The starting design was a 77-residue helical minibinder aimed at a DUF2218 domain-containing protein from an unclassified Roseateles bacterium.

Target sequence: MLKSQASVATPMAEQFLFKLAKHFAKKIPVQQESHQAQLRFEFGDCRMSIAGEGESLALVFDCETPDAATQQRLHWVLDAHLELLTRREPLRPVWRALES

Starting binder sequence: QGITFDSVDDFERYLLRRIREEGKDSADQRRAVRRIAALARRRAADYRAEGKSARETKRLTNIGMRDFLALFDVPDD

The two are predicted to dock like this:
């Protein structure tokens, strides 16, 4: 399993977490808890969570996928749907691979 | 959804038609579609820079576009 993470700094982190979770829940299993949500895609998993406070508030994506090809698919899906939901404030995650 | 697009331009046109058909056509929605298409074009350019053939680039780019469409719904405000 490969792990990756992106952090998107925004004062709207909680609102975007809610919007993304609601959006994906129409199509995939989503488990939402206090200030976090687990997204269960067919090709991988992503957990969204809130980090920081005030000016350091951020929406964090933690992904786990079987291989590099599915990792690229999951990153693309998240990038594209973030563009869809943050139309006026385009936020671009910067993905980094984690040791697993 | 097994749709295969000949180009990112065709994908973009498809999305624009979808938002119009759902009664959600707006400047903000059209801008979002253009940004999504730009992401697809950037991925295709990256594949070509990695040495992928035109055929393989089209195949890989379509995987991403189909993944997006499988989860696509025009957002509520």

The binder's second helix lay along the target's helical stretch from W76 to L84, reaching R87 and R88 in the loop beyond. Its third helix set F68 against target A80, H81 and L84, L71 among target F24, K27, F41 and H81, and D67 beside target R73. Its tail rested on target L84 and L85 and formed salt bridges with target K26 and R87.

All structures and outcomes here were computed rather than measured, with each effect judged by comparing predicted interfaces. Every trial made swaps in the working design, meaning the best binder up to that point, and was compared with it.

## Trial 1

The I63Y/D77N variant was predicted to associate less readily than the working design. Tyrosine lay against target R73 much as isoleucine had. In the tail, neutral asparagine gave up the salt bridge that D77 had made with target R87. That lost charge pair was a plausible cause, though the swaps were not tested separately.

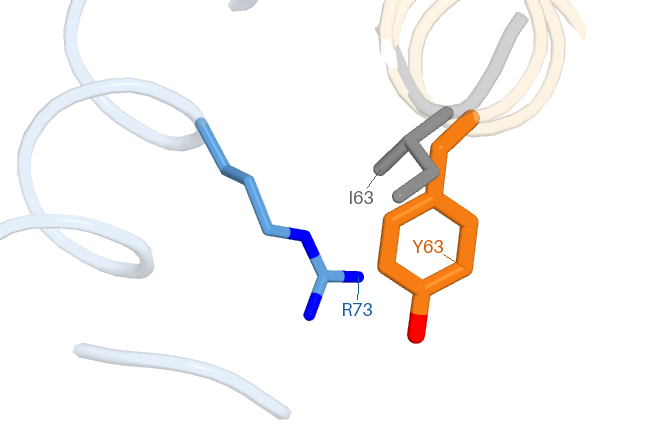
I63Y beside target R73, with the old side chain gray, the new one orange and target residues blue, as in all the close-ups. Here and below, any dashes link polar atoms that lie close in one sampled model; the description keeps to bonds found in a majority of the models.

## Trial 2

R42K/F68Y was likely a far poorer binder than the working design. Lysine kept the positive charge at 42 but only grazed target R92. Tyrosine at 68 still met target A80 and H81 but lost L84, while binder P75 came off target L84 and L85. The added hydroxyl may have been hard to accommodate on this largely nonpolar patch.

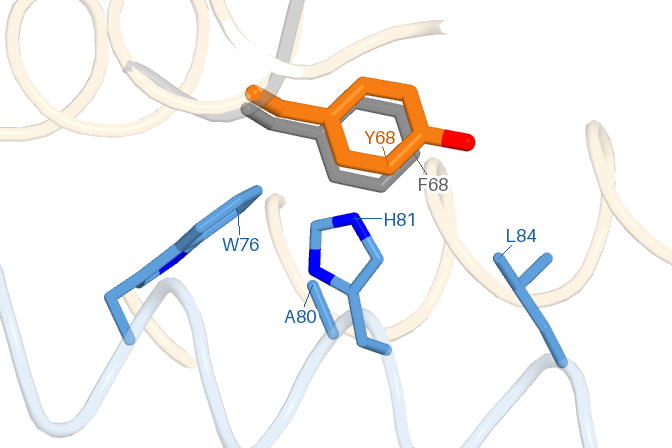
F68Y with target W76, A80, H81 and L84.

## Trial 3

The predicted effect of R43Q/L71F on binding was detrimental. Glutamine traded a salt bridge with target D79 for contact with target W76. Phenylalanine kept the neighbors of L71 and added target I28 and V77, but binder D67 slipped off target F43. The bigger ring may have crowded its site, so touching more residues need not have meant a better fit.

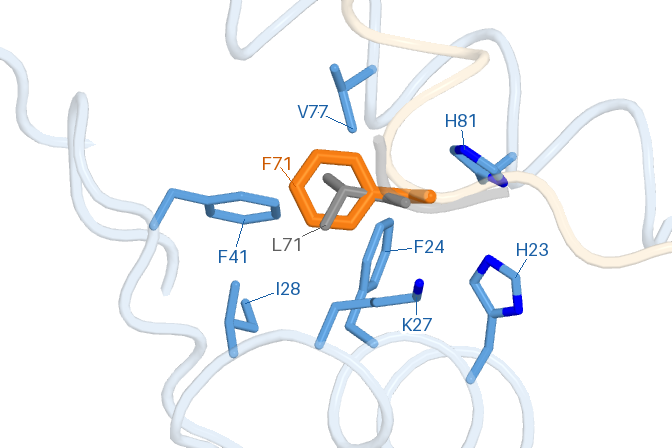
L71F among target H23, F24, K27, I28, F41, V77 and H81.

## Trial 4

With R35A/F72R, the binder was expected to engage the target less readily. Alanine was too short to lie along target E83 as arginine had. At 72, a ring resting on target L84 became a charged chain that merely brushed target H23 and K27. Both swaps removed packing, and either could have accounted for the decline.

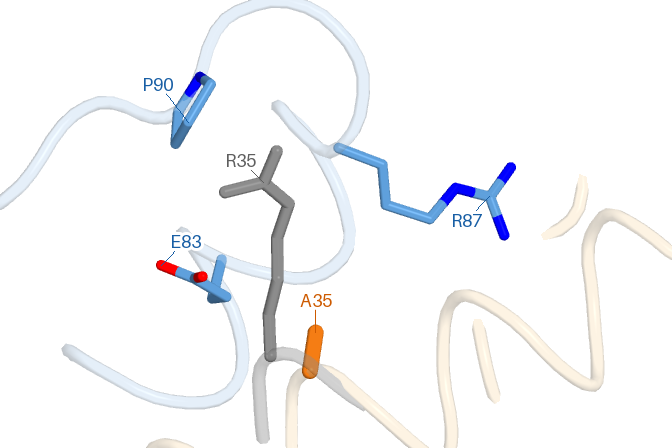
R35A near target E83, R87 and P90.

## Trial 5

I36W/P75W likely made a weaker binder than the working design. Both tryptophans kept their predecessors' partners, target A80 and L84 for position 36 and target L84 and L85 for position 75, which also reached target H23. Binder F72, however, lost hold of target L84. Two bulky rings around the same leucine may have displaced a neighbor that already fitted.

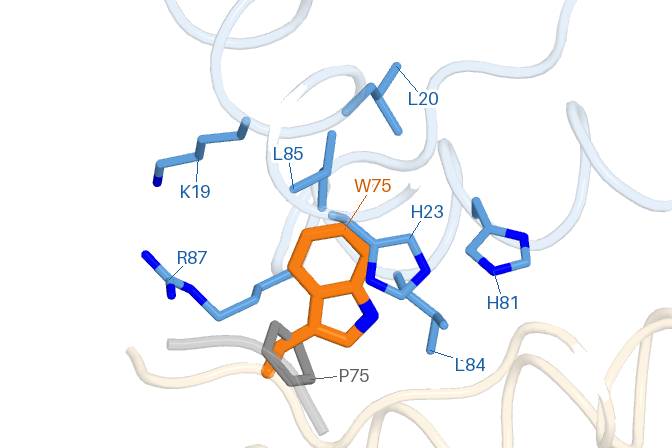
P75W with nearby target residues including H23, L84 and L85.

## Trial 6

D67G/L71M had a strongly detrimental effect on predicted binding. Glycine gave up the salt bridge to target R73 and the packing against target F43 and V77, and it generally destabilizes helices too. Methionine at 71 spread to target I28 and V77, as phenylalanine had. The stripped side chain at 67 was the more obvious suspect, but methionine may have contributed.

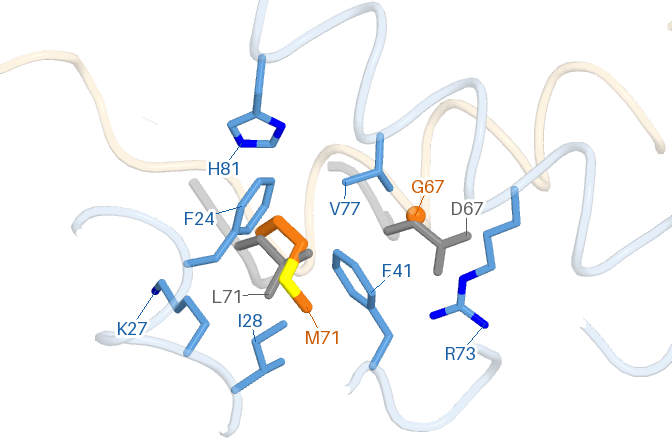
L71M and D67G with target F24, K27, I28, F41, R73, V77 and H81.

## Trial 7

The R43F/F68M variant was modelled as associating far less readily. Phenylalanine at 43 leaned on target W76 and could form no salt bridge with target D79. Methionine at 68 kept target A80 and H81 but lost L84, and binder P75 again left target L84 and L85. This echo of F68Y suggested that F68 helped to seat the tail.

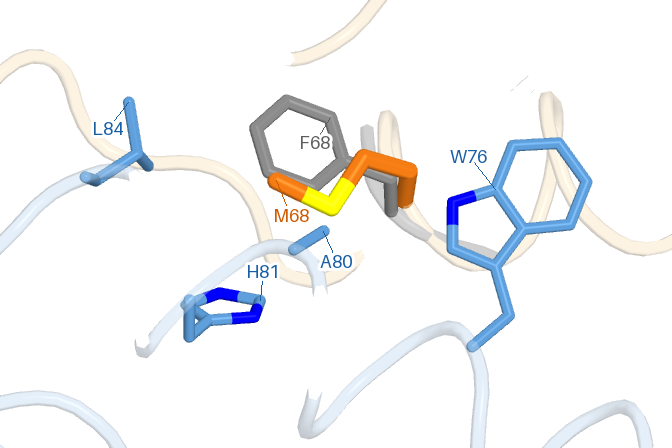
F68M with target W76, A80, H81 and L84.

## Trial 8

A32Y/D67Q was likely a much poorer binder. Glutamine still touched target F43 and hydrogen-bonded to target R73, but it lacked the charge for a salt bridge. Tyrosine at 32 lay on target L84, whereas alanine had met target R87, and binder I36 and F68 both lost that leucine. A weakened charge pair and an intruding ring were both reasonable explanations.

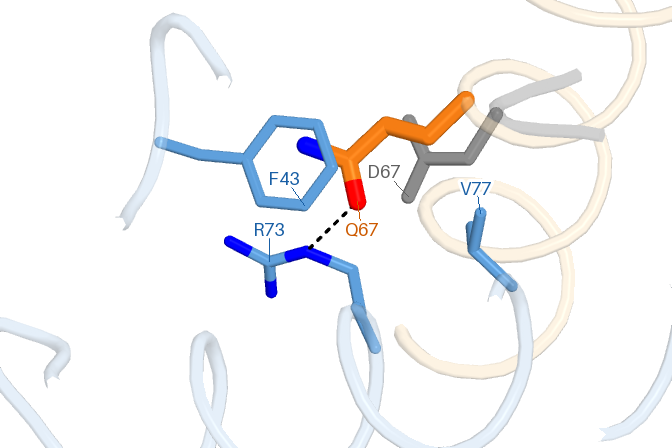
D67Q with target F43, R73 and V77.

## Trial 9

The computed effect of F68M/P75A on binding was strongly unfavorable. This time methionine shifted toward target W76 and V77, keeping A80 but leaving H81 and L84. Alanine at 75 made no lasting contact where proline had covered target L84 and L85. Methionine had now fared badly with different partner swaps, hinting that a flexible chain was a poor substitute for the flat ring.

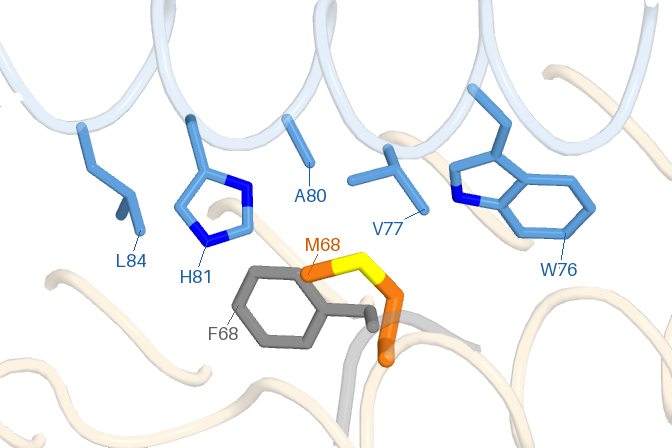
F68M with target W76, V77, A80, H81 and L84.

## Trial 10

The R42S/A70L variant was predicted to bind less readily than the working design. Serine removed a positive charge from the vicinity of target R92, which might have been expected to help, and leucine only skimmed target K27, as alanine had. Binder A32 lost target R87 and binder P75 lost target L85, but the contacts at the swapped positions did not explain the result.

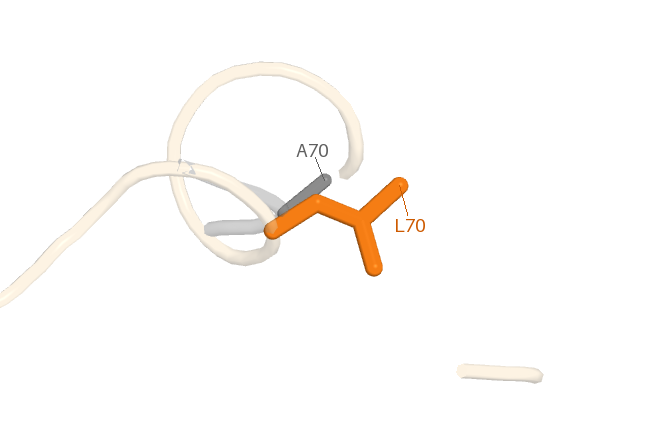
A70L, with no target residue close enough to be drawn.

## Trial 11

I63W/F68Q likely gave a far weaker binder. Tryptophan stayed against target R73 and found no new partner. Polar glutamine at 68 made only glancing contact with the surface that phenylalanine had covered, and binder L71 lost target F24. Every replacement of F68 had accompanied a large predicted decline, which pointed to that ring as an anchor, although it was never changed alone.

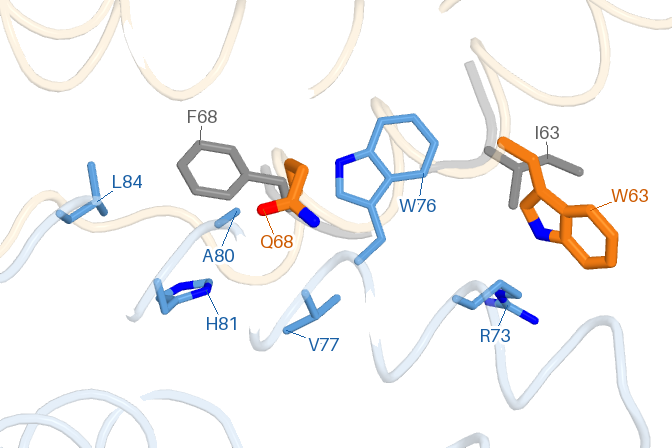
F68Q and I63W with target R73, W76, V77, A80, H81 and L84.

## Trial 12

The predicted effect of Y47F/D73E on binding was favorable, and this variant became the working design. Binder D73 had paired with target K26. Glutamate, one carbon longer, formed salt bridges with both K26 and K27 and also lay against K27. Phenylalanine at 47 lost the tyrosine's faint contact with target Q72, while binder L39 gained a backbone hydrogen bond to target W76. The longer acidic reach seemed the likelier cause, though neither swap was isolated.

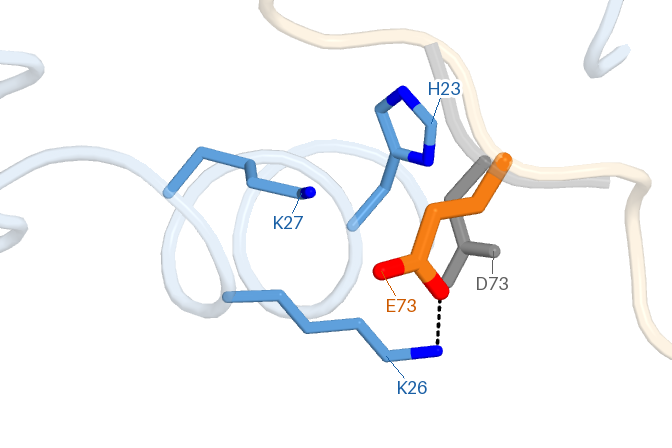
D73E with target H23, K26 and K27.

## Trial 13

The I63R/L71T variant was predicted to associate more readily than the working design, and both swaps were carried forward. Threonine lost target F41 but kept target F24 and K27 and the backbone hydrogen bond to target H23, and it added a hydrogen bond to target H81. A small side chain with a hydroxyl may have suited this partly polar site better than phenylalanine or methionine had. Arginine at 63 lay against target R73 despite their like charges. Arginines can stack, but whether this one helped or was merely tolerated remained unclear.

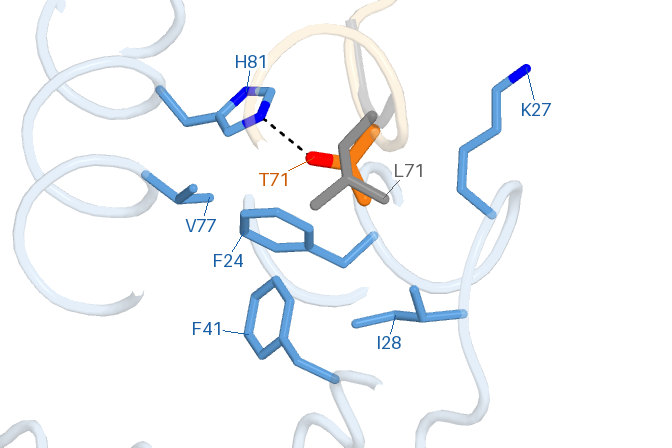
L71T among target F24, K27, I28, F41, V77 and H81.

## Trial 14

R43L/E50Q was likely on par with the working design and was not kept. By now binder R43 rested on target W76 without its original salt bridge, and leucine preserved that contact while adding target Q72. Glutamine at 50, where glutamate had had no steady partner, hydrogen-bonded to Q72 too. These gains may have been offset as binder L39 left target A80 and binder F68 lost a backbone hydrogen bond to target H81.

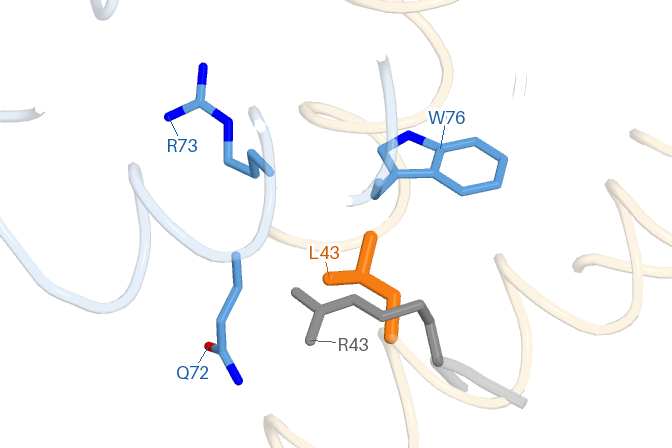
R43L with target Q72, R73 and W76.

## Trial 15

The computed effect of R18E/E50A on binding was neutral, so the working design stayed as it was. Neither position, in the binder's first and second helices respectively, held steady contact with the target before or after. Reversing one charge and removing another probably mattered little because both lay outside the main interface.

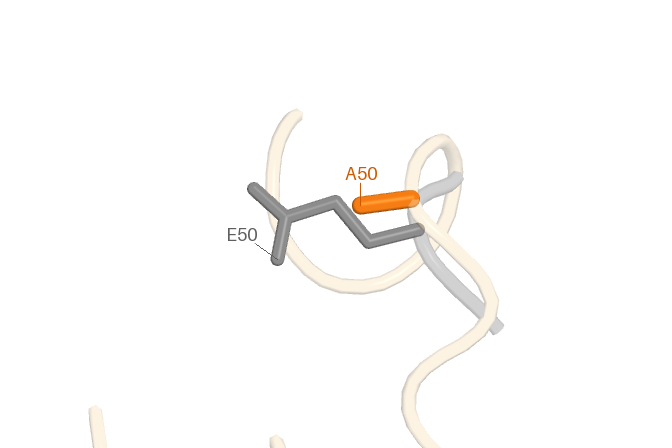
E50A, with no target residue near enough to be drawn.

## Trial 16

With D28S/P75R, the binder was expected to associate less readily, and the swaps were dropped. Serine hydrogen-bonded to target R87 but surrendered the salt bridge with target R88. Arginine at 75 left target L84 and only approached target K26, another positive residue. As with tryptophan and alanine there, losing proline's compact shape and rigidity may have unsettled the tail, though the missing salt bridge could also explain the decline.

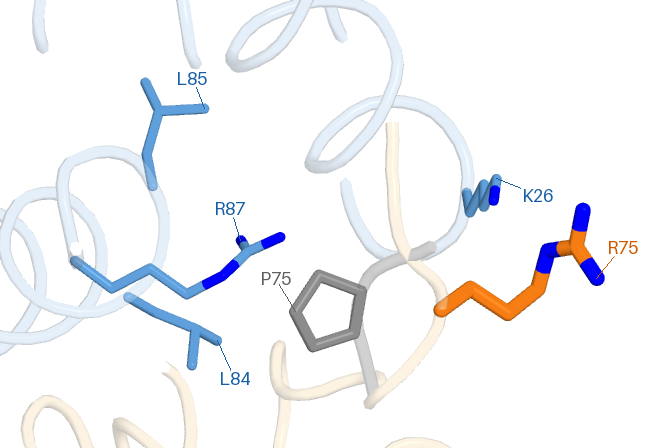
P75R with target K26, L84, L85 and R87.

## The final design

The best design overall came from trial 13 and carried Y47F/I63R/L71T/D73E. It was predicted to bind far better than the starting design, with a confidently modelled interface.

Final binder sequence: QGITFDSVDDFERYLLRRIREEGKDSADQRRAVRRIAALARRRAADFRAEGKSARETKRLTNRGMRDFLATFEVPDD

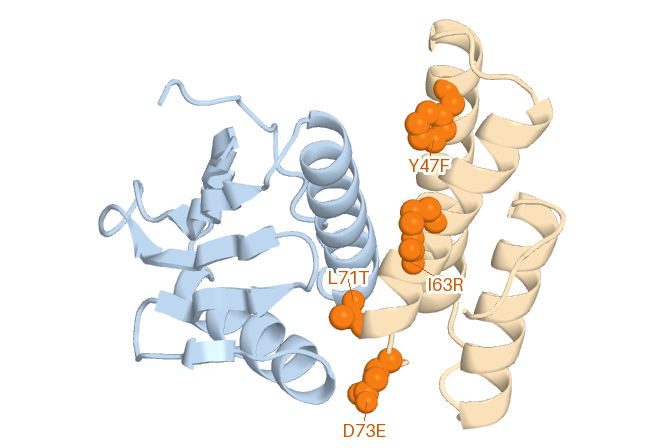
The whole final complex, with the target pale blue, the binder pale orange and the side chains that differ from the start as orange spheres.

The predictions favored a closely fitted nonpolar center over target W76, A80, H81 and L84. Phenylalanine at binder position 68 had the strongest support, surrounded by I36, L39, F72 and P75, with a small alanine at 32. At 71, the favored design had a threonine able to hydrogen-bond to target H81, and at 63 an arginine whose own contribution was uncertain.

Around that center, the predictions favored acidic binder residues facing the target's positive charges: D67 for target R73, E73 for target K26 and K27, and D28 for target R88. D77 also seemed worth keeping near target R87, although its final contact was a backbone hydrogen bond. Binder positions 18 and 50 appeared tolerant, and 43 accepted leucine in the later design.

The changes to avoid were replacing F68 or P75, neutralizing D67, and adding bulk at 71 or around target L84. Because swaps always came in pairs, each of these preferences remained an inference.